A nanobody against a biotin/lipoyl-binding carrier protein

The target was a biotin/lipoyl-binding carrier protein from Micrococcaceae, possibly one domain of it: MAETIAADMGANVWKILVAPGDKVEEDDVFMILEAMKMEIPVTAEDSGTVLSIDVAEGDVVAPGQALIQFESE

The starting binder was a nanobody of 121 residues: QVQLVESGGGLVQAGGSLRLSCAASGYTDSIDAMGWFRQAPGKEREGVAAMFFLSGRTLYADSVKGRFTISRDKGKNTVYLQMDSLKPEDTATYYCAALILDPGYDLHEQWGQGTQVTVSS

In silico complex, binder last:
């Protein structure tokens, strides 16, 4: 089942830790956002496969903005 | 454009409690989050707690989890930091900050002037 992982706050994209095709498990980290000088991990709620990455390191994202397209198992 | 006013700092004995307030005024519609930071003499400023306004998501430093609580007045741009079970190592200047996301993806921070918290043993 494909789904969009979206930002729930405004933030900078600091590190992207996955690539398209990567398999992840629950609680694995897709990327780290930065806001308020705090690191904010974006984690998988389910196991699955990364389909695509909609942002780049150094981007500013807004609430609701797509980060990753994800195929949950 | 956004002004932040902290209050509630002071001197308290170890084991005691304080409640900090931070009121935001001015052009507050673009505030994405508000949070609390602290800096002890000779140390780097560290994040303590933050609240993201759209989701309600909160973050805490490990050193304060279970002791500090960030909250917000419903419908207002005022956040609070309830600090319980205070320890001498919590002594610092506490700063409020607001994360502003302006049109065109301009993300920046506004800082308050700080309020002193001193915890005596």
């Amino acid at each position: 089942m494909a789904e969009t992982i979206a930002a729930d706050m405004g933030a900078n994209v600091w590190k992207i830790l996955v690539a398209p095709g990567d398999k992840v498990e629950e609680d694995d980290v897709f990327m780290i956002l930065e806001a308020m000088k705090m690191e904010i991990p974006v984690t998988a709620e389910d196991s699955g496969t990364v389909l695509s990455i909609d942002v780049a390191e150094g981007d500013v994202v807004a609430p609701g903005q797509a980060l990753i397209q994800f195929e949950s198992e | 454009q956004v002004q932040l006013v902290e209050s509630g700092g002071g001197l308290v004995q170890a084991g005691g409690s304080l409640r900090l307030s931070c009121a935001a005024s001015g052009y507050t519609d673009s505030i994405d989050a508000m949070g609390w930071f602290r800096q002890a003499p000779g140390k780097e400023r560290e994040g303590v707690a933050a609240m993201f306004f759209l989701s309600g998501r909160t973050l805490y430093a490990d050193s304060v989890k279970g002791r500090f609580t960030i909250s917000r007045d419903k419908g207002k741009n005022t956040v609070y930091l309830q600090m319980d079970s205070l320890k001498p190592e919590d002594t610092a200047t506490y700063y409020c900050a607001a994360l502003i996301l302006d049109p065109g993806y301009d993300l920046h921070e506004q800082w308050g002037q700080g309020t002193q918290v001193t915890v005596s043993s």

The site took in three parts of the target: the stretch from D8 to N12, the turn at M36 and K37 with its flanking strands, and the run from V60 to Q65. The binder met it with all three CDRs and with framework residue F37. Numbering is sequential along each chain and follows no antibody scheme. Every structure and every effect on binding here came from computation, not experiment.

1. The first candidate changed A to V at position 50, in CDR2, and Y to M at position 105, in CDR3. A50 had touched target M38, and Y105 had lain across target V60, V61, A62 and Q65. Binding was expected to stay level with the starting design, which was kept. V50 added target M36 while M105 gave up target Q65, so small effects may have cancelled.

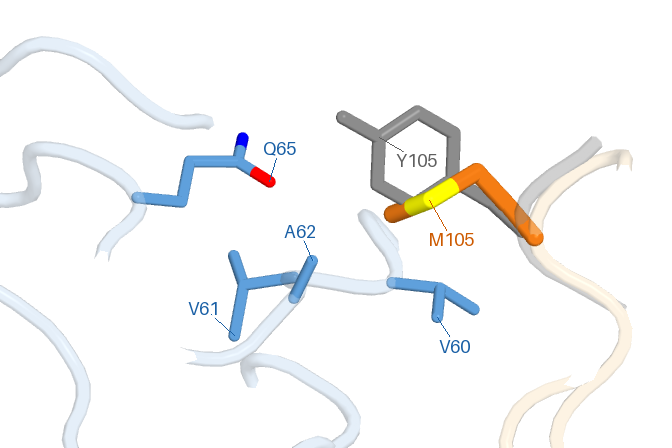
Y to M at position 105 beside target V60, V61, A62 and Q65, with the old side chain gray, the new one orange and target residues blue. In every panel, a dashed line is a polar contact in that particular model; the text follows the consensus of the predictions, so the two can differ.

2. Next came L to F at position 54, in CDR2, and L to E at position 99, in CDR3. L54 had rested on target P63, and L99 on target A35 and M36. In predicted binding this candidate outperformed the starting design, and it became the best design so far. The larger F54 also reached target D8 and G64, while E99 kept leucine's contacts and added a hydrogen bond to the backbone of target M36. Either could have supplied the gain.

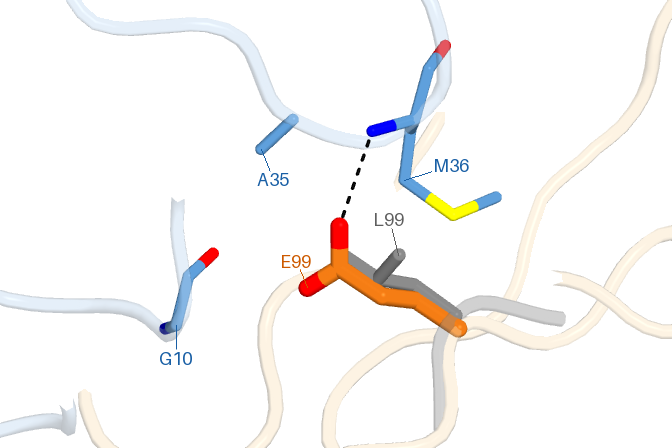
L to E at position 99, with target G10, A35 and M36.

3. Y to N at position 105 replaced a ring that now touched target V60 and A62. The substitution seemed neutral for predicted binding and was set aside. N105 lost target A62 but hydrogen-bonded to the backbone of target V60, apparently an even trade.

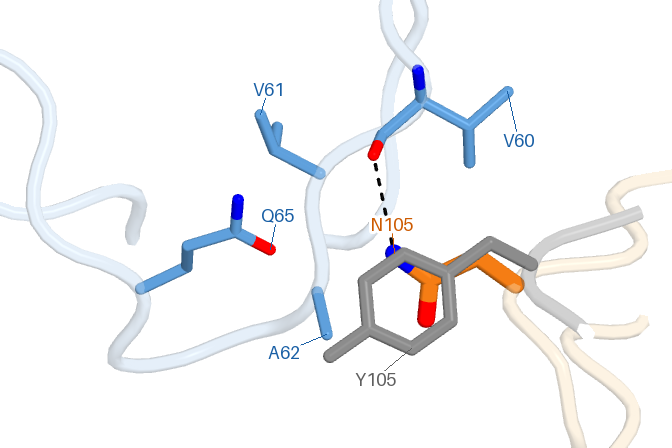
Y to N at position 105, with target V60, V61, A62 and Q65.

4. This candidate combined M to R at position 34, in CDR1, with L to H at position 107, in CDR3. M34 had only grazed target M36, and L107 had packed against target G10 and A11. According to the prediction, the pair made the binder worse at holding the target, and it was dropped. R34 made no firmer contact, and H107 kept only target A11. The binder also lost E99's hydrogen bond and a salt bridge from E109 to target K37, which suggested that CDR3 had been disturbed.

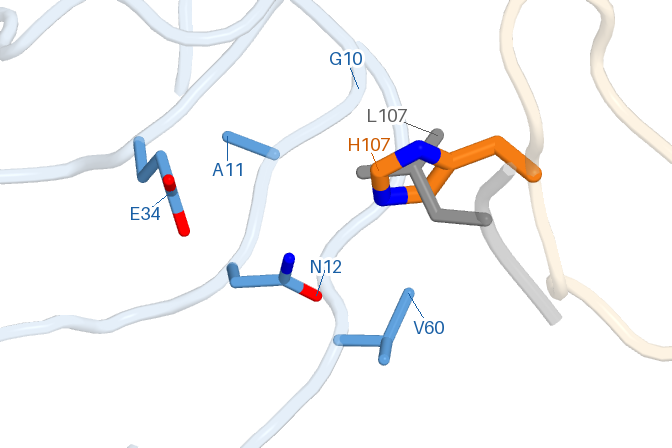
L to H at position 107, with target G10, A11 and V60.

5. Y to H at position 105 put a smaller ring where tyrosine had met target V60 and A62. The modelled complex seemed just as tightly bound, and the best design so far stood. Like asparagine, histidine exchanged the contact with target A62 for a hydrogen bond to the backbone of target V60.

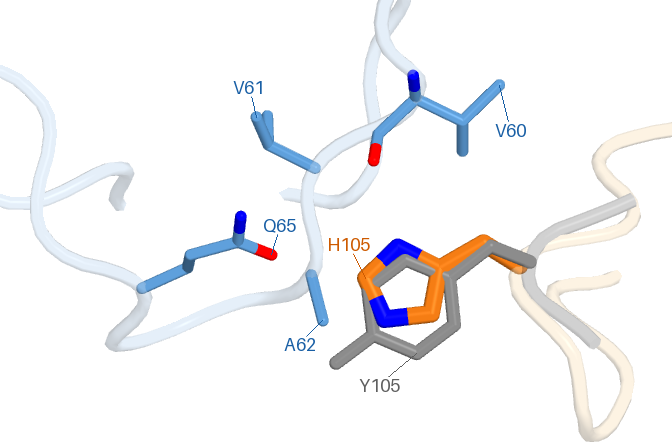
Y to H at position 105, with target V60, V61, A62 and Q65.

6. Here A to T at position 50 accompanied E to F at position 99. A50 had touched target M38, and E99 had packed on target A35 and M36, bonding to the latter's backbone. Binding was expected to decrease relative to the best design so far, so neither was kept. T50 held the same contact, but F99 moved to target M9 and M38. Losing both the packing and the bond at target M36 was a plausible cause, though threonine may have contributed.

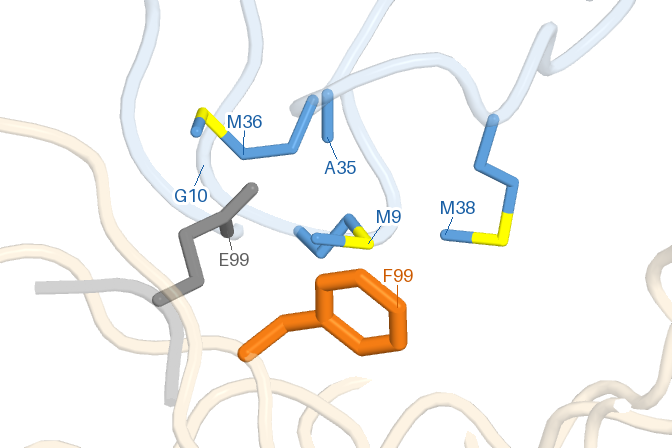
E to F at position 99, with target M9, A35, M36 and M38.

7. The next pair was D to N at position 32, in CDR1, and E to M at position 99. D32 had hydrogen-bonded to the backbone of target G10, and E99 to that of target M36. This candidate's computed binding fell short of the best design so far, and it was discarded. N32 kept its bond and added packing on target G10. M99 preserved glutamate's packing without its hydrogen bond, making it the likelier liability.

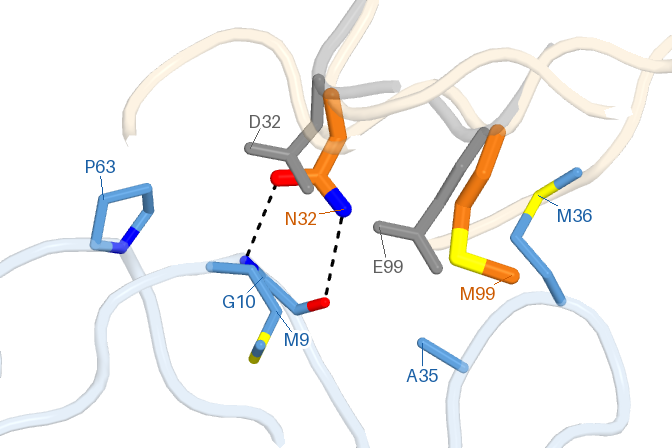
E to M at position 99 and D to N at position 32, with target G10, A35 and M36.

8. Y to D at position 105 brought a negative charge to tyrosine's place beside target V60 and A62. It appeared to leave predicted binding unchanged and was not adopted. D105 touched only target V60, so this position seemed to tolerate quite different chemistries.

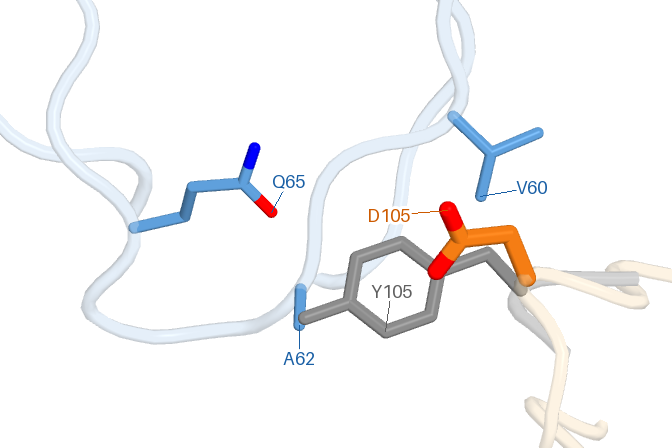
Y to D at position 105, with target V60, A62 and Q65.

9. D to N at position 32 was then paired with Y to N at position 105. The aspartate had bonded to the backbone of target G10, and the tyrosine had touched target V60 and A62. The prediction made this binder better at holding the target, and it became the best design so far. N32 both bonded to and packed on target G10, and N105 did the same at target V60. Since N105 alone had been neutral, the gain probably came from N32 or from the combination. An uncharged amide may sit more comfortably against backbone than a carboxylate does.

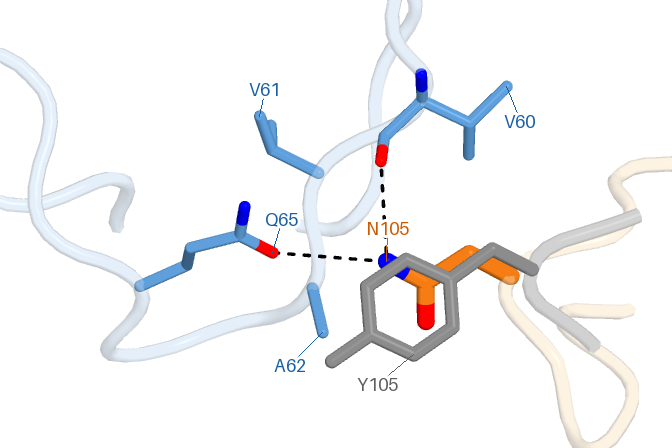
Y to N at position 105, with target V60, V61, A62 and Q65.

10. This candidate changed A to E at position 33, in CDR1, and R to H at position 57, in CDR2. A33 had packed on target M36, while R57 had touched target M9 and formed a salt bridge with target D8. The complex was predicted to be far more loosely bound, and the pair was rejected. No reliable binding arrangement emerged, so contacts could not explain the loss. One guess was that a larger, charged residue fitted poorly against target M36.

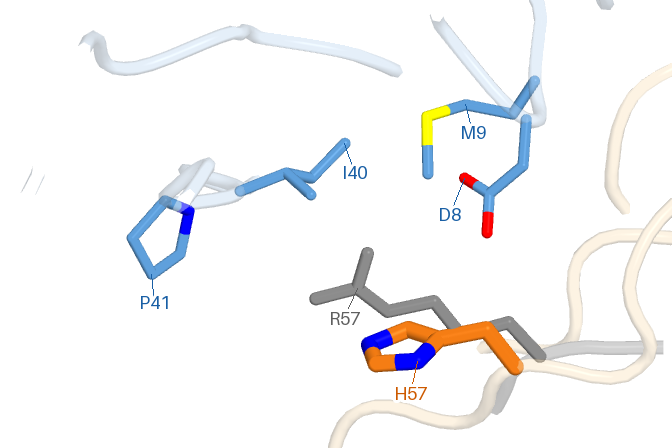
R to H at position 57, with target D8, M9, I40 and P41.

11. L to D at position 101, in CDR3, replaced a leucine resting on target A62. Binding was expected to drop sharply, and leucine stayed. D101 merely brushed target G10, A62 and P63. This nonpolar patch probably offered nothing to compensate a charge for shedding its water.

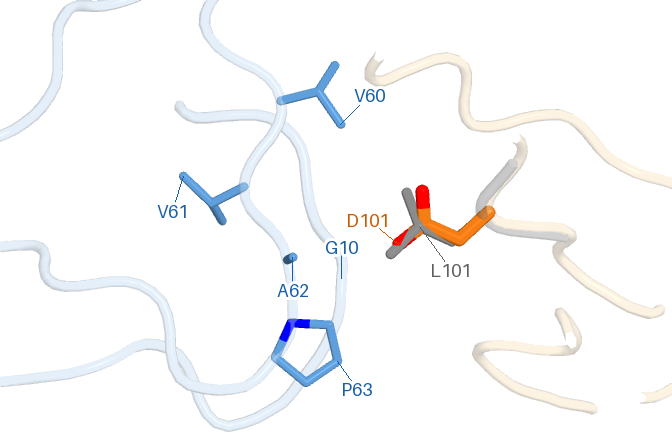
L to D at position 101, with target G10, A62 and P63.

12. F to Y at position 54 came with R to L at position 57. F54 had packed on target P63, and R57 had engaged target D8 and M9. Predicted binding paralleled the best design so far, which was retained. Y54 stayed on target P63, while L57 lost the salt bridge and hardly reached target M9. The bridge therefore looked dispensable, unless tyrosine had made up for it.

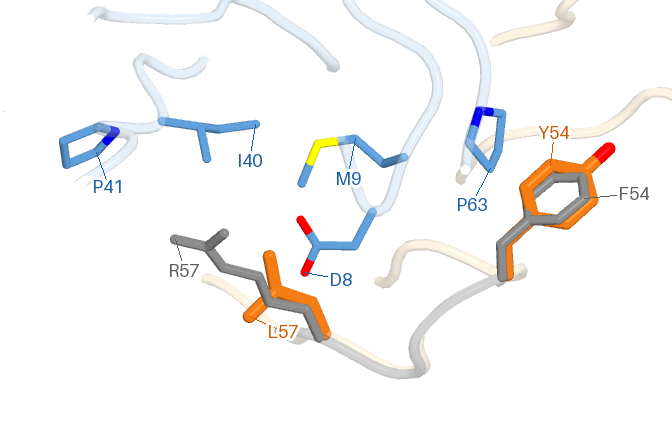
R to L at position 57 and F to Y at position 54, with target D8, M9 and P63.

13. Next were N to Y at position 32 and F to I at position 54. N32 had bonded to the backbone of target G10, and F54 had lain on target P63. The pair seemed to hurt modelled binding badly and was dropped. Y32 left target G10 and joined I54 on target P63, and binder S55 lost its hydrogen bond to the backbone of target D8. The missing backbone bonds may have mattered, but the two substitutions could not be separated.

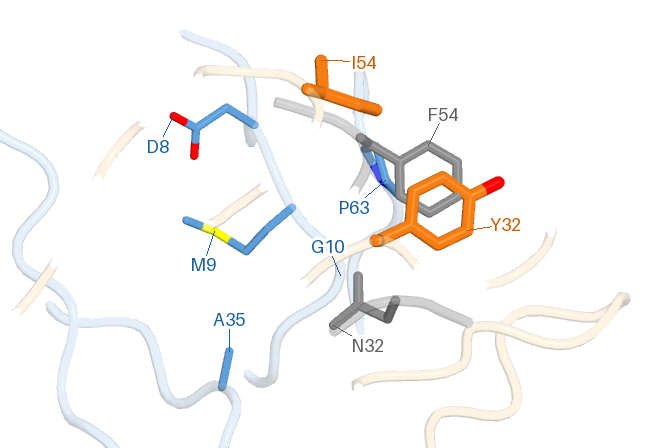
N to Y at position 32 and F to I at position 54, with target D8, G10 and P63.

14. Within CDR2, S to D at position 55 joined R to Y at position 57. S55 had bonded to the backbone of target D8, and R57 had paired with its charge. By the prediction, this binder held the target less well, and it went no further. Y57 touched only target M9, and D55 placed a negative charge close to target D8. Because candidate 12 had tolerated losing the salt bridge, repulsion and the lost serine bond were the likelier causes.

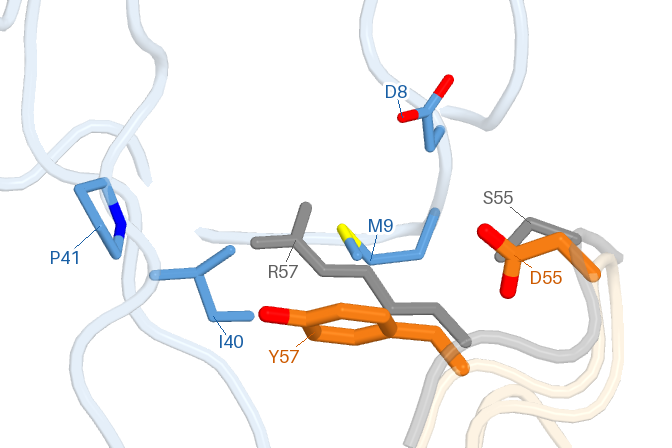
R to Y at position 57 and S to D at position 55, with target D8 and M9.

15. E to I at position 99 replaced the glutamate that packed on target A35 and M36 and bonded to the latter's backbone. The computed complex seemed much more loosely bound, so glutamate remained. I99 touched only target M36, and binder A33, A50 and F52 all lost contact with that methionine. Together with candidates 6 and 7, this suggested that glutamate's hydrogen bond helped seat the target's turn, a job nonpolar side chains could not do.

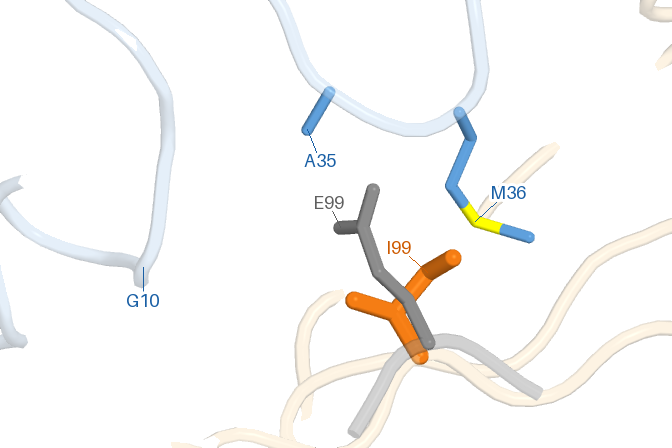
E to I at position 99, with target G10, A35 and M36.

16. In CDR1, M to I at position 34 was combined with G to F at position 35. Both original residues had only skimmed target M36. Binding was expected to fall far below the best design so far, and both substitutions were discarded. I34 made no lasting contact. F35 packed on target M9, M36 and M38, but the binder shifted and N32 lost its hold on target G10. The ring probably filled space that the target had needed.

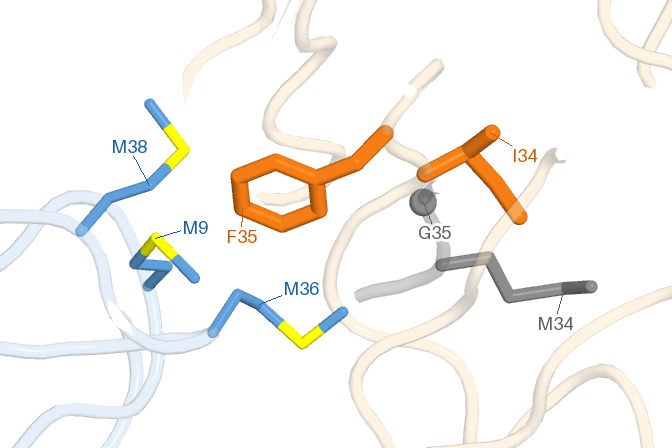
G to F at position 35 and M to I at position 34, with target M9, M36 and M38.

17. F to L at position 52, in CDR2, was tried with R to Y at position 57. F52 had spanned target M9, A35, M36 and I40, and R57 had engaged target D8 and M9. In predicted binding, this candidate greatly underperformed the best design so far and was set aside. L52 reached only target M9, Y57 just grazed target I40, and binder S55 lost its backbone bond. Leucine was probably too small to cover this hydrophobic surface, though Y57 may have shared the blame.

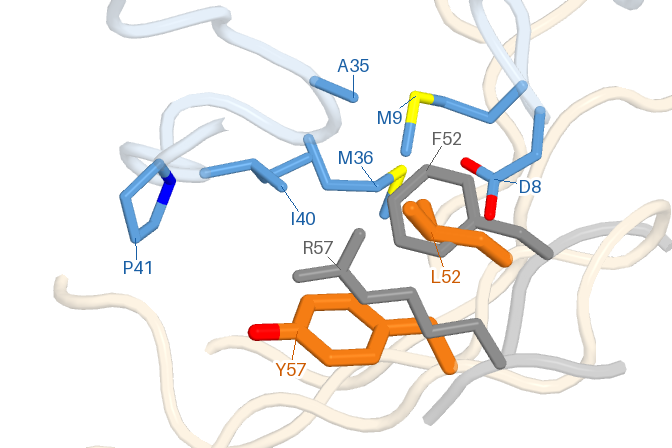
F to L at position 52 and R to Y at position 57, with target D8, M9, A35, M36 and I40.

18. E to L at position 109, in CDR3, replaced a glutamate that had formed a salt bridge with target K37. It seemed to help predicted binding and was carried forward. L109 packed against the same lysine, and binder F54 regained target D8. Exposed salt bridges often contribute little, and leucine may have done more by covering the lysine's hydrocarbon stem.

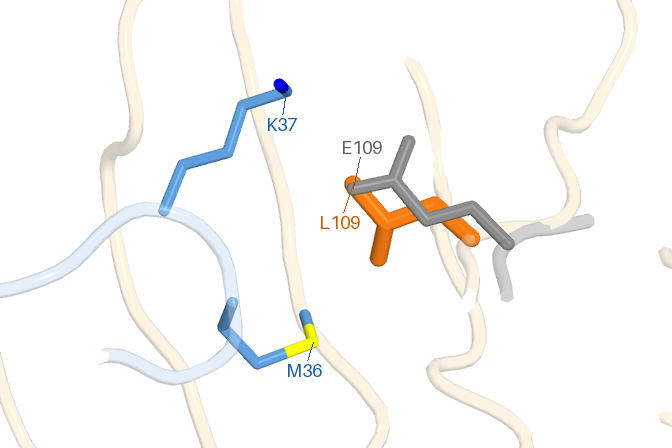
E to L at position 109, with target M36 and K37.

Candidate 18 was the best design overall: QVQLVESGGGLVQAGGSLRLSCAASGYTDSINAMGWFRQAPGKEREGVAAMFFFSGRTLYADSVKGRFTISRDKGKNTVYLQMDSLKPEDTATYYCAAEILDPGNDLHLQWGQGTQVTVSS

It differed from the start at N32, F54, E99, N105 and L109. Its interface was modelled with confidence, and its predicted binding was far better than that of the starting design.

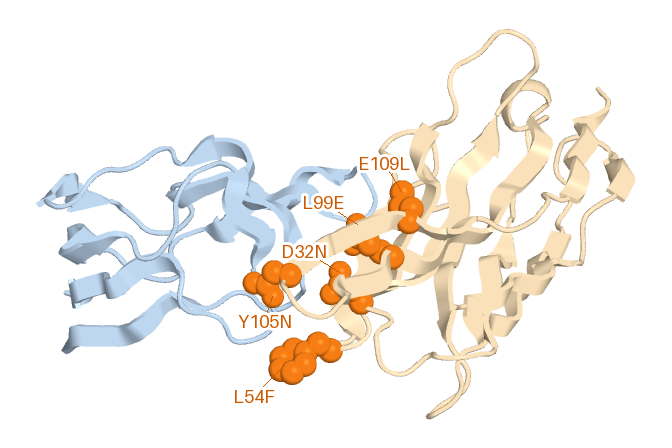
The whole final complex, with the target pale blue, the binder pale orange and the side chains that differ from the start as orange spheres.

For this target, the predictions favored hydrophobic packing supported by hydrogen bonds to the target's backbone. On the binder, the clearest preferences were glutamate at 99 for the backbone of target M36, leucine at 101 against target A62, and leucine at 109 along target K37. Paired substitutions pointed less firmly to phenylalanine at 52 over the target's methionines, an aromatic ring at 54 on target P63, asparagine at 32 for target G10, serine at 55 for target D8, and small residues at 33 and 35. Position 105 was permissive, and neither salt bridge appeared essential. The predictions argued against nonpolar residues at 99, negative charge at 101 or beside target D8, and bulk that crowded target M36.